The target is UPF0250 protein EHV23_09390, from bacteria.

Target sequence: MEFPMEFPIKVMGKNEADFTPFVAGVIARHVPDFDPSSLEARESKGGAYLSLTATFTAQSREQLDALYRELSASPKVSYLI

Starting minibinder: NKEKYEKAIKKMKIQFGYFLYFVKERGEDPSDYVDPLFQNLYDFAVEELGMSEKEAEELAKEMLKELLQ

Folding the sequences together gives this model.
Amino acid sequence: MEFPMEFPIKVMGKNEADFTPFVAGVIARHVPDFDPSSLEARESKGGAYLSLTATFTAQSREQLDALYRELSASPKVSYLI
Amino acid sequence: NKEKYEKAIKKMKIQFGYFLYFVKERGEDPSDYVDPLFQNLYDFAVEELGMSEKEAEELAKEMLKELLQ
Repeated sequence: MEFPMEFPIKVMGKNEADFTPFVAGVIARHVPDFDPSSLEARESKGGAYLSLTATFTAQSREQLDALYRELSASPKVSYLI
Repeated sequence: NKEKYEKAIKKMKIQFGYFLYFVKERGEDPSDYVDPLFQNLYDFAVEELGMSEKEAEELAKEMLKELLQ
């Protein structure tokens, strides 16, 4: 494993007003220089779900583990990769 | 470019490991996520590997079949 590396994380949840702010807040706690406006959003067919892609420079495996653990534990997250 | 390809594969393997963690923690199965998995594998083939849409569709189907076996 070679860090630092540019890493994309993809998070999907119900298309509700609080989903994007929630995901941005979690990422910002783990990635100090994270820019919330850099999140790329795609709607599912029908618009019921929102898929967010965050690309950031991951500094270590421990940083990624902590971020994924917090997102995975959230009931707002329907899919995580 | 061999170096770019190897880096892309490393990232994809890490992402899939975290996906499996996510599924396991919820007591689910990877087969519950066929649609988003297919889309992510397709996007990876186009964006990271530079494949045509037809090649990406074929790769995503093959990888999904292997992942679900």

Every structure and binding effect described here was predicted by computer, not measured.

## Step 1: P36->L

Due to P36->L, the predicted interaction was undermined. Proline and leucine both rested against target Y79 from binder helix 2, but contacts along helix 1 were reshuffled, with binder Y21 losing target S72. The cost may therefore have been indirect.

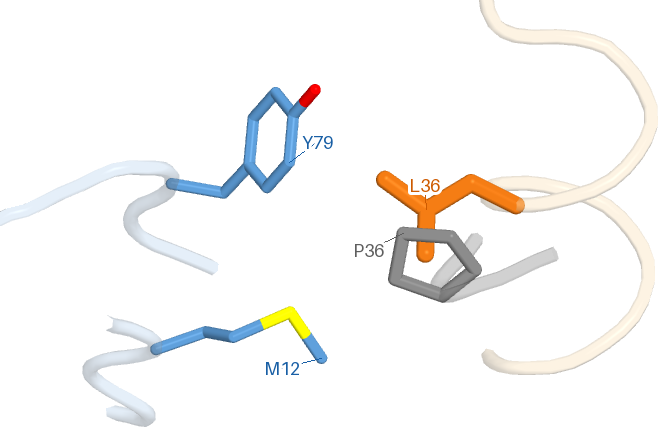
P36->L near target M12 and Y79, with the old side chain gray, the new one orange and target residues blue. Dashes in these pictures mark polar contacts in a single prediction; the discussion ignores those that don't recur across predictions.

## Step 2: N40->F

N40->F on the binder sent predicted binding up, making this the running best. The helix 2 asparagine had touched target K10 and hydrogen-bonded to target Y79. Phenylalanine kept the former contact and traded the latter for target I81, suggesting that nonpolar packing was worth more here than the hydrogen bond.

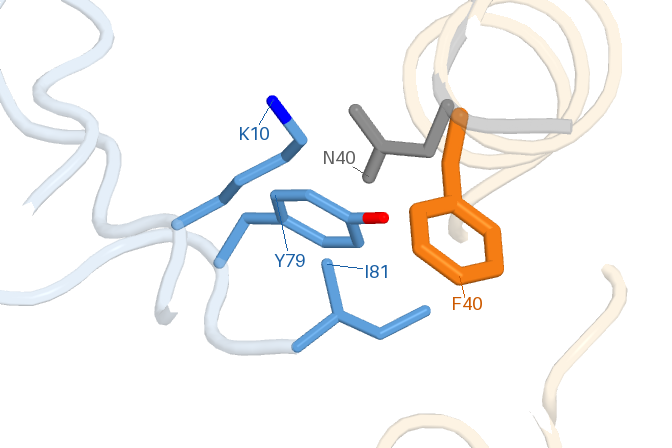
N40->F beside target K10, Y79 and I81.

## Step 3: Q15->M

The consequence of Q15->M was a large loss in predicted binding. Methionine still lay against target F7, but gave up glutamine's contact with target I81 and its hydrogen bond to the target's P8 backbone. This helix 1 position probably needs a donor, which methionine's side chain lacks.

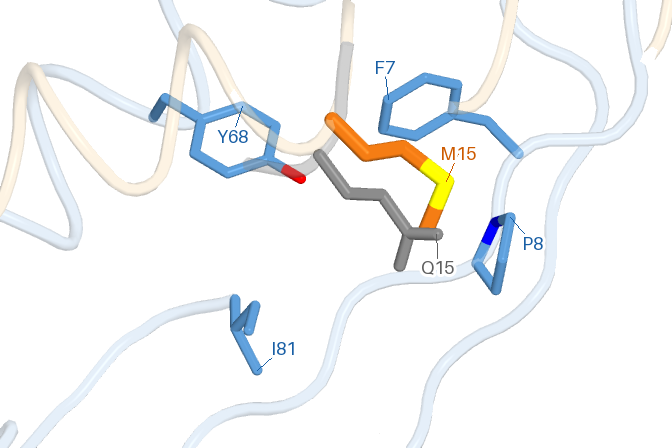
Q15->M among target F7, P8, Y68 and I81.

## Step 4: Q39->I

With Q39->I, the binder was expected to hold the target much as before. Either side chain only grazed target R42 from helix 2, so little seemed at stake. Glutamine stayed.

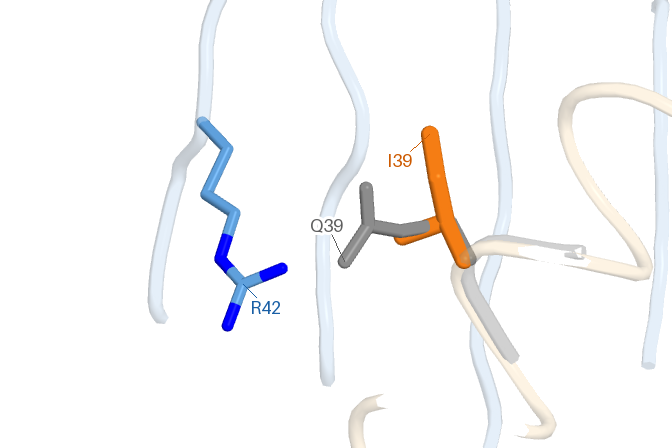
Q39->I near target R42.

## Step 5: Q15->R/F16->I/E25->V

Under Q15->R/F16->I/E25->V, predicted binding deteriorated sharply relative to the running best. In helix 1, Q15 had bonded to the target backbone, while F16 and E25 merely brushed target I81 and S72, respectively. The variant could not be placed reliably, leaving the cause unresolved.

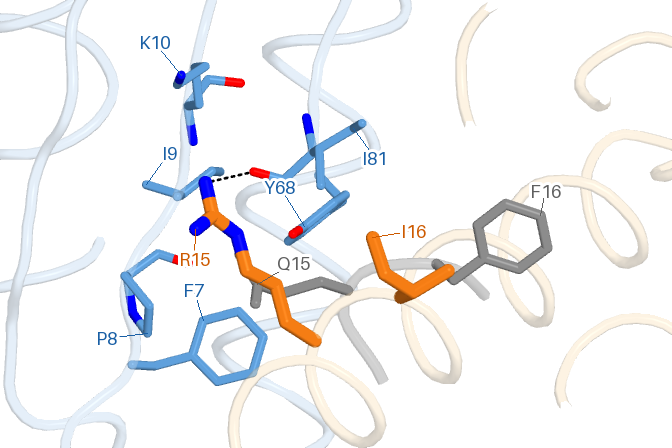
Q15->R/F16->I near target F7, P8 and I81.

## Step 6: Q15->R/R26->K/P36->L

Due to Q15->R/R26->K/P36->L, the modelled interaction was badly undermined. Binder R15 added a hydrogen bond to the target's I81 backbone, but binder L36 lost proline's backbone bond to target Y79. Binder R26 had bonded to the backbone of target S72, S74 and V77; lysine, lacking arginine's broad array of donors, kept only V77. That may have contributed, though it was not isolated.

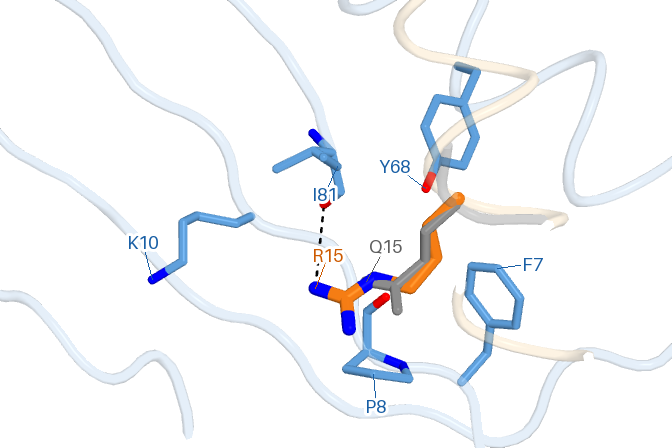
Q15->R among target F7, P8 and I81.

## Step 7: Q15->R/V23->A/P36->L

Q15->R/V23->A/P36->L brought predicted binding down against the running best. Binder R15 and L36 made the same contacts as in step 6, and helix 1 position 23 had no lasting target contact before or after. Keeping binder R26 may explain why this loss was milder.

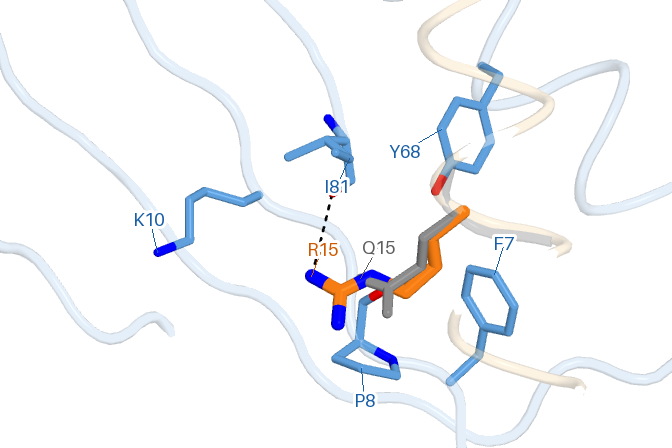
Q15->R beside target F7, P8 and I81.

## Step 8: R26->L/P36->S/L37->Y

For R26->L/P36->S/L37->Y, the computed consequence was a large loss in binding, with no dependable bound structure. Leucine cannot reproduce the hydrogen bonds of binder R26. However, binder P36 had packed against target Y79 and binder L37 had skimmed it, so those replacements could also have mattered.

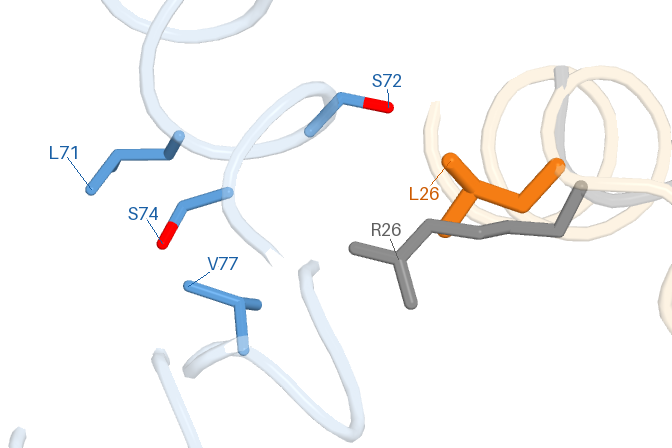
R26->L near target S72, S74 and V77, with the variant laid onto the earlier pose.

## Step 9: Y18->D/R26->S/Q39->Y

With Y18->D/R26->S/Q39->Y, the binder was predicted to bind far less avidly, and its placement was uncertain. Binder Y18 had nestled against target F7, L64 and Y68 while hydrogen-bonding to target R61 and D65. Aspartate would probably underfill that site and repel D65, while serine is likely too short to stand in for binder R26. Their separate effects are unknown.

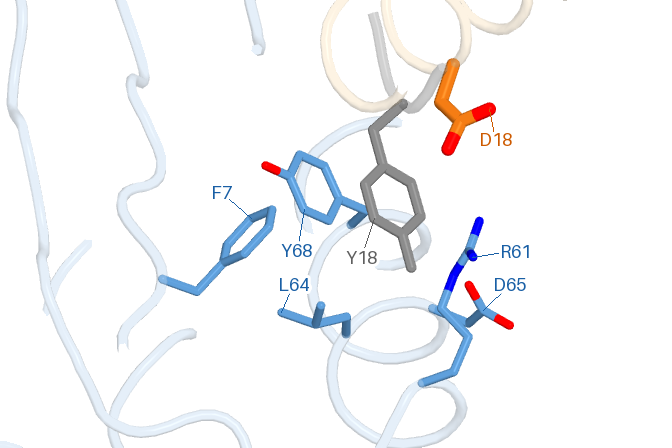
Y18->D near target R61, D65 and Y68, with the variant laid onto the earlier pose.

## Step 10: Q15->Y

After Q15->Y, predicted binding deteriorated greatly relative to the running best. No trustworthy complex emerged, but a rigid ring may fit poorly where glutamine had reached between target F7 and I81 to bond with the backbone.

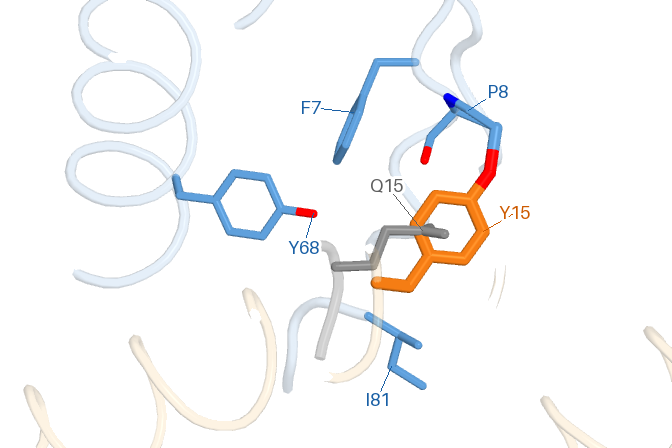
Q15->Y among target F7, P8, Y68 and I81.

## Step 11: F22->H

Due to F22->H, the predicted interaction was severely weakened. From helix 1, phenylalanine had covered target S72, S78, Y79 and L80. The smaller, more polar histidine instead met target Y68 and R69 and hydrogen-bonded to target D65. The binder shifted and its Y18 lost the bond to target R61, suggesting that phenylalanine helped seat the whole helix.

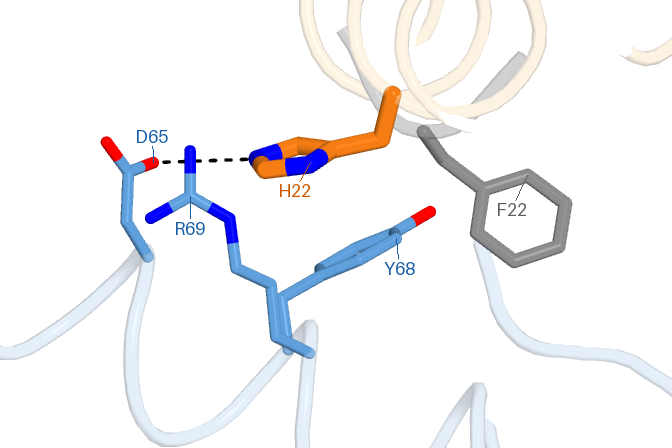
F22->H near target D65, Y68 and R69, with the old binder laid onto the new pose.

## Step 12: K11->Y/Y33->L/F40->M

K11->Y/Y33->L/F40->M drove predicted binding far below the running best, leaving no credible placement. It removed a lysine bonded to the target's E6 backbone, along with aromatic rings lying against target Y79, K10 and I81. Any of these losses could have mattered.

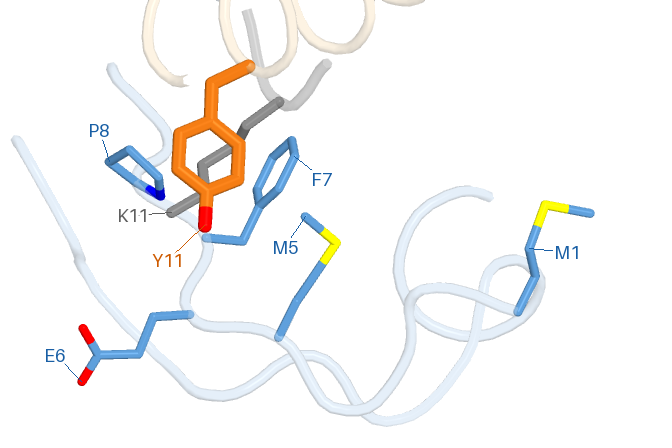
K11->Y near target M5, E6 and F7.

## Step 13: I14->Q/P36->V/D43->A

The result of I14->Q/P36->V/D43->A was a large predicted loss in binding. Binder I14 had touched target M1 and F7, binder P36 had met target Y79, and binder D43 had formed a salt bridge with target R42. Reduced nonpolar packing and charge pairing are plausible causes, but the new complex was too uncertain to tell.

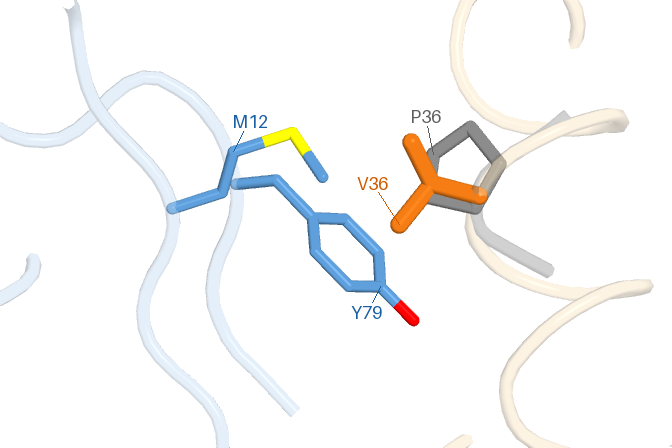
P36->V near target M12 and Y79, with the variant laid onto the earlier pose.

## Step 14: I14->E/Y18->F/F19->R

With I14->E/Y18->F/F19->R, the binder was expected to bind much less avidly. In helix 1, E14 lost target F7, F18 lacked the hydroxyl for bonding to target R61 and D65, and R19 left target Y79. The binder shifted, its R19 taking over the bond from Q15 to the target's P8 backbone. Added charge on a largely nonpolar face may have contributed.

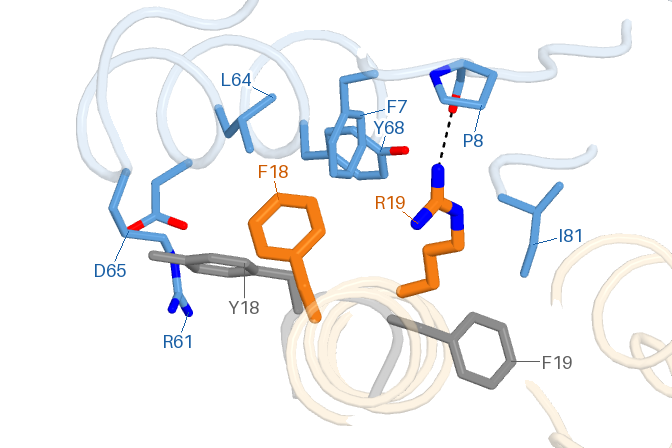
Y18->F/F19->R near target P8, R61, D65 and I81, with the old binder laid onto the new pose.

## Step 15: K10->I

After K10->I on the binder, predicted binding persisted essentially unchanged. Isoleucine reached target M1 from helix 1, where lysine had made no consistent contact. This apparently peripheral packing added little, and lysine stayed.

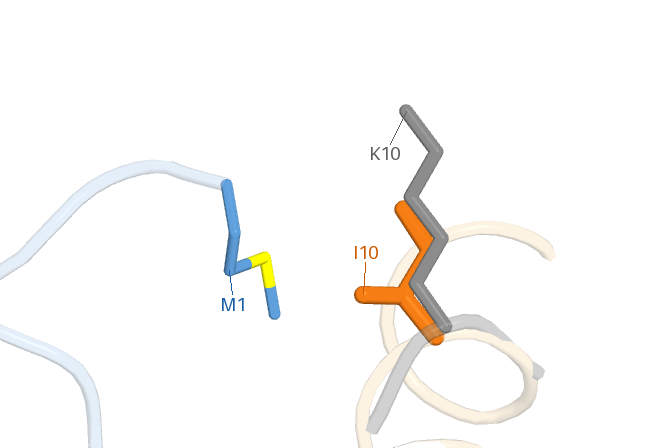
Binder K10->I beside target M1.

## Step 16: Q15->R/L20->K/P36->L

Due to Q15->R/L20->K/P36->L, the predicted interaction was reinforced, giving a new running best. Binder R15 bonded to the backbone of target P8 and I81, binder L36 reached target M12 as well as Y79, and binder L37 settled against that tyrosine. Binder D43 lost its salt bridge.

Q15->R/P36->L had also appeared in the losses of steps 6 and 7, so the accompanying replacement mattered. Yet helix 1 position 20 had no stable target contact as leucine or lysine, and the contacts do not explain its role.

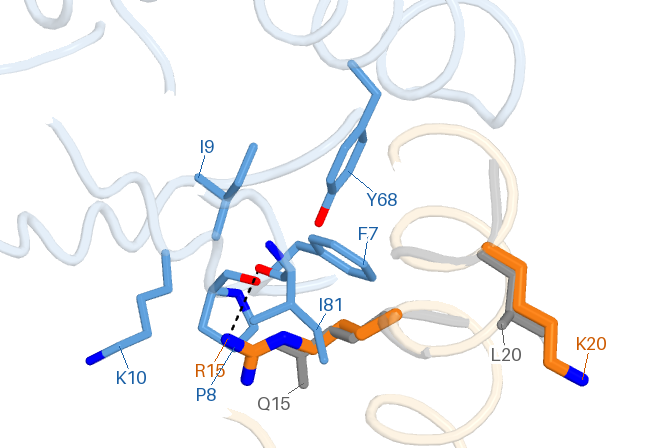
Q15->R/L20->K with target F7, P8 and I81.

## What the target wants

The overall best design carried Q15->R/L20->K/P36->L/N40->F. It was predicted to bind far better than the start, with a confidently modelled interface.

Final sequence: NKEKYEKAIKKMKIRFGYFKYFVKERGEDPSDYVDLLFQFLYDFAVEELGMSEKEAEELAKEMLKELLQ

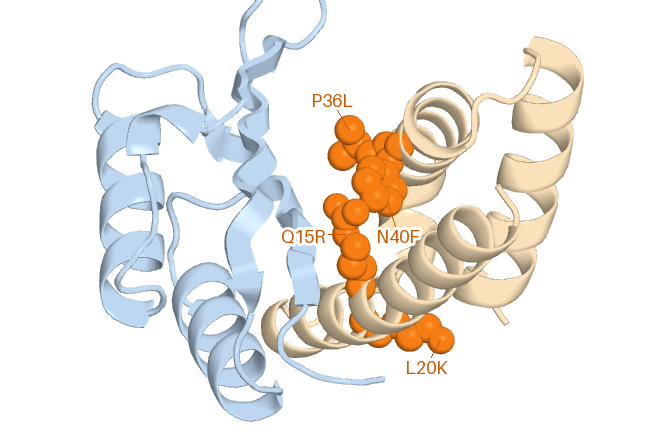
The final complex, with the target pale blue, the binder pale orange and side chains changed from the start as orange spheres.

On binder helix 1, the predictions favor a flexible hydrogen-bond donor at 15: glutamine or, in the right company, arginine. They also favor phenylalanine at 22, against target Y79 and L80. Combined replacements suggest, less directly, keeping nonpolar I14 and F19, tyrosine at 18 for target R61 and D65, and arginine at 26 for the target backbone around S74.

On helix 2, they favor phenylalanine at 40, against target K10 and I81, while binder Y33, L36 and L37 covered target Y79 in the best design. Leucine at 36 was unfavorable alone, so its value depends on context.

The predictions argue against methionine or tyrosine at binder position 15, histidine at 22, and stripping out several established contacts together. Isoleucine at the fringe positions 10 and 39 offered no clear benefit.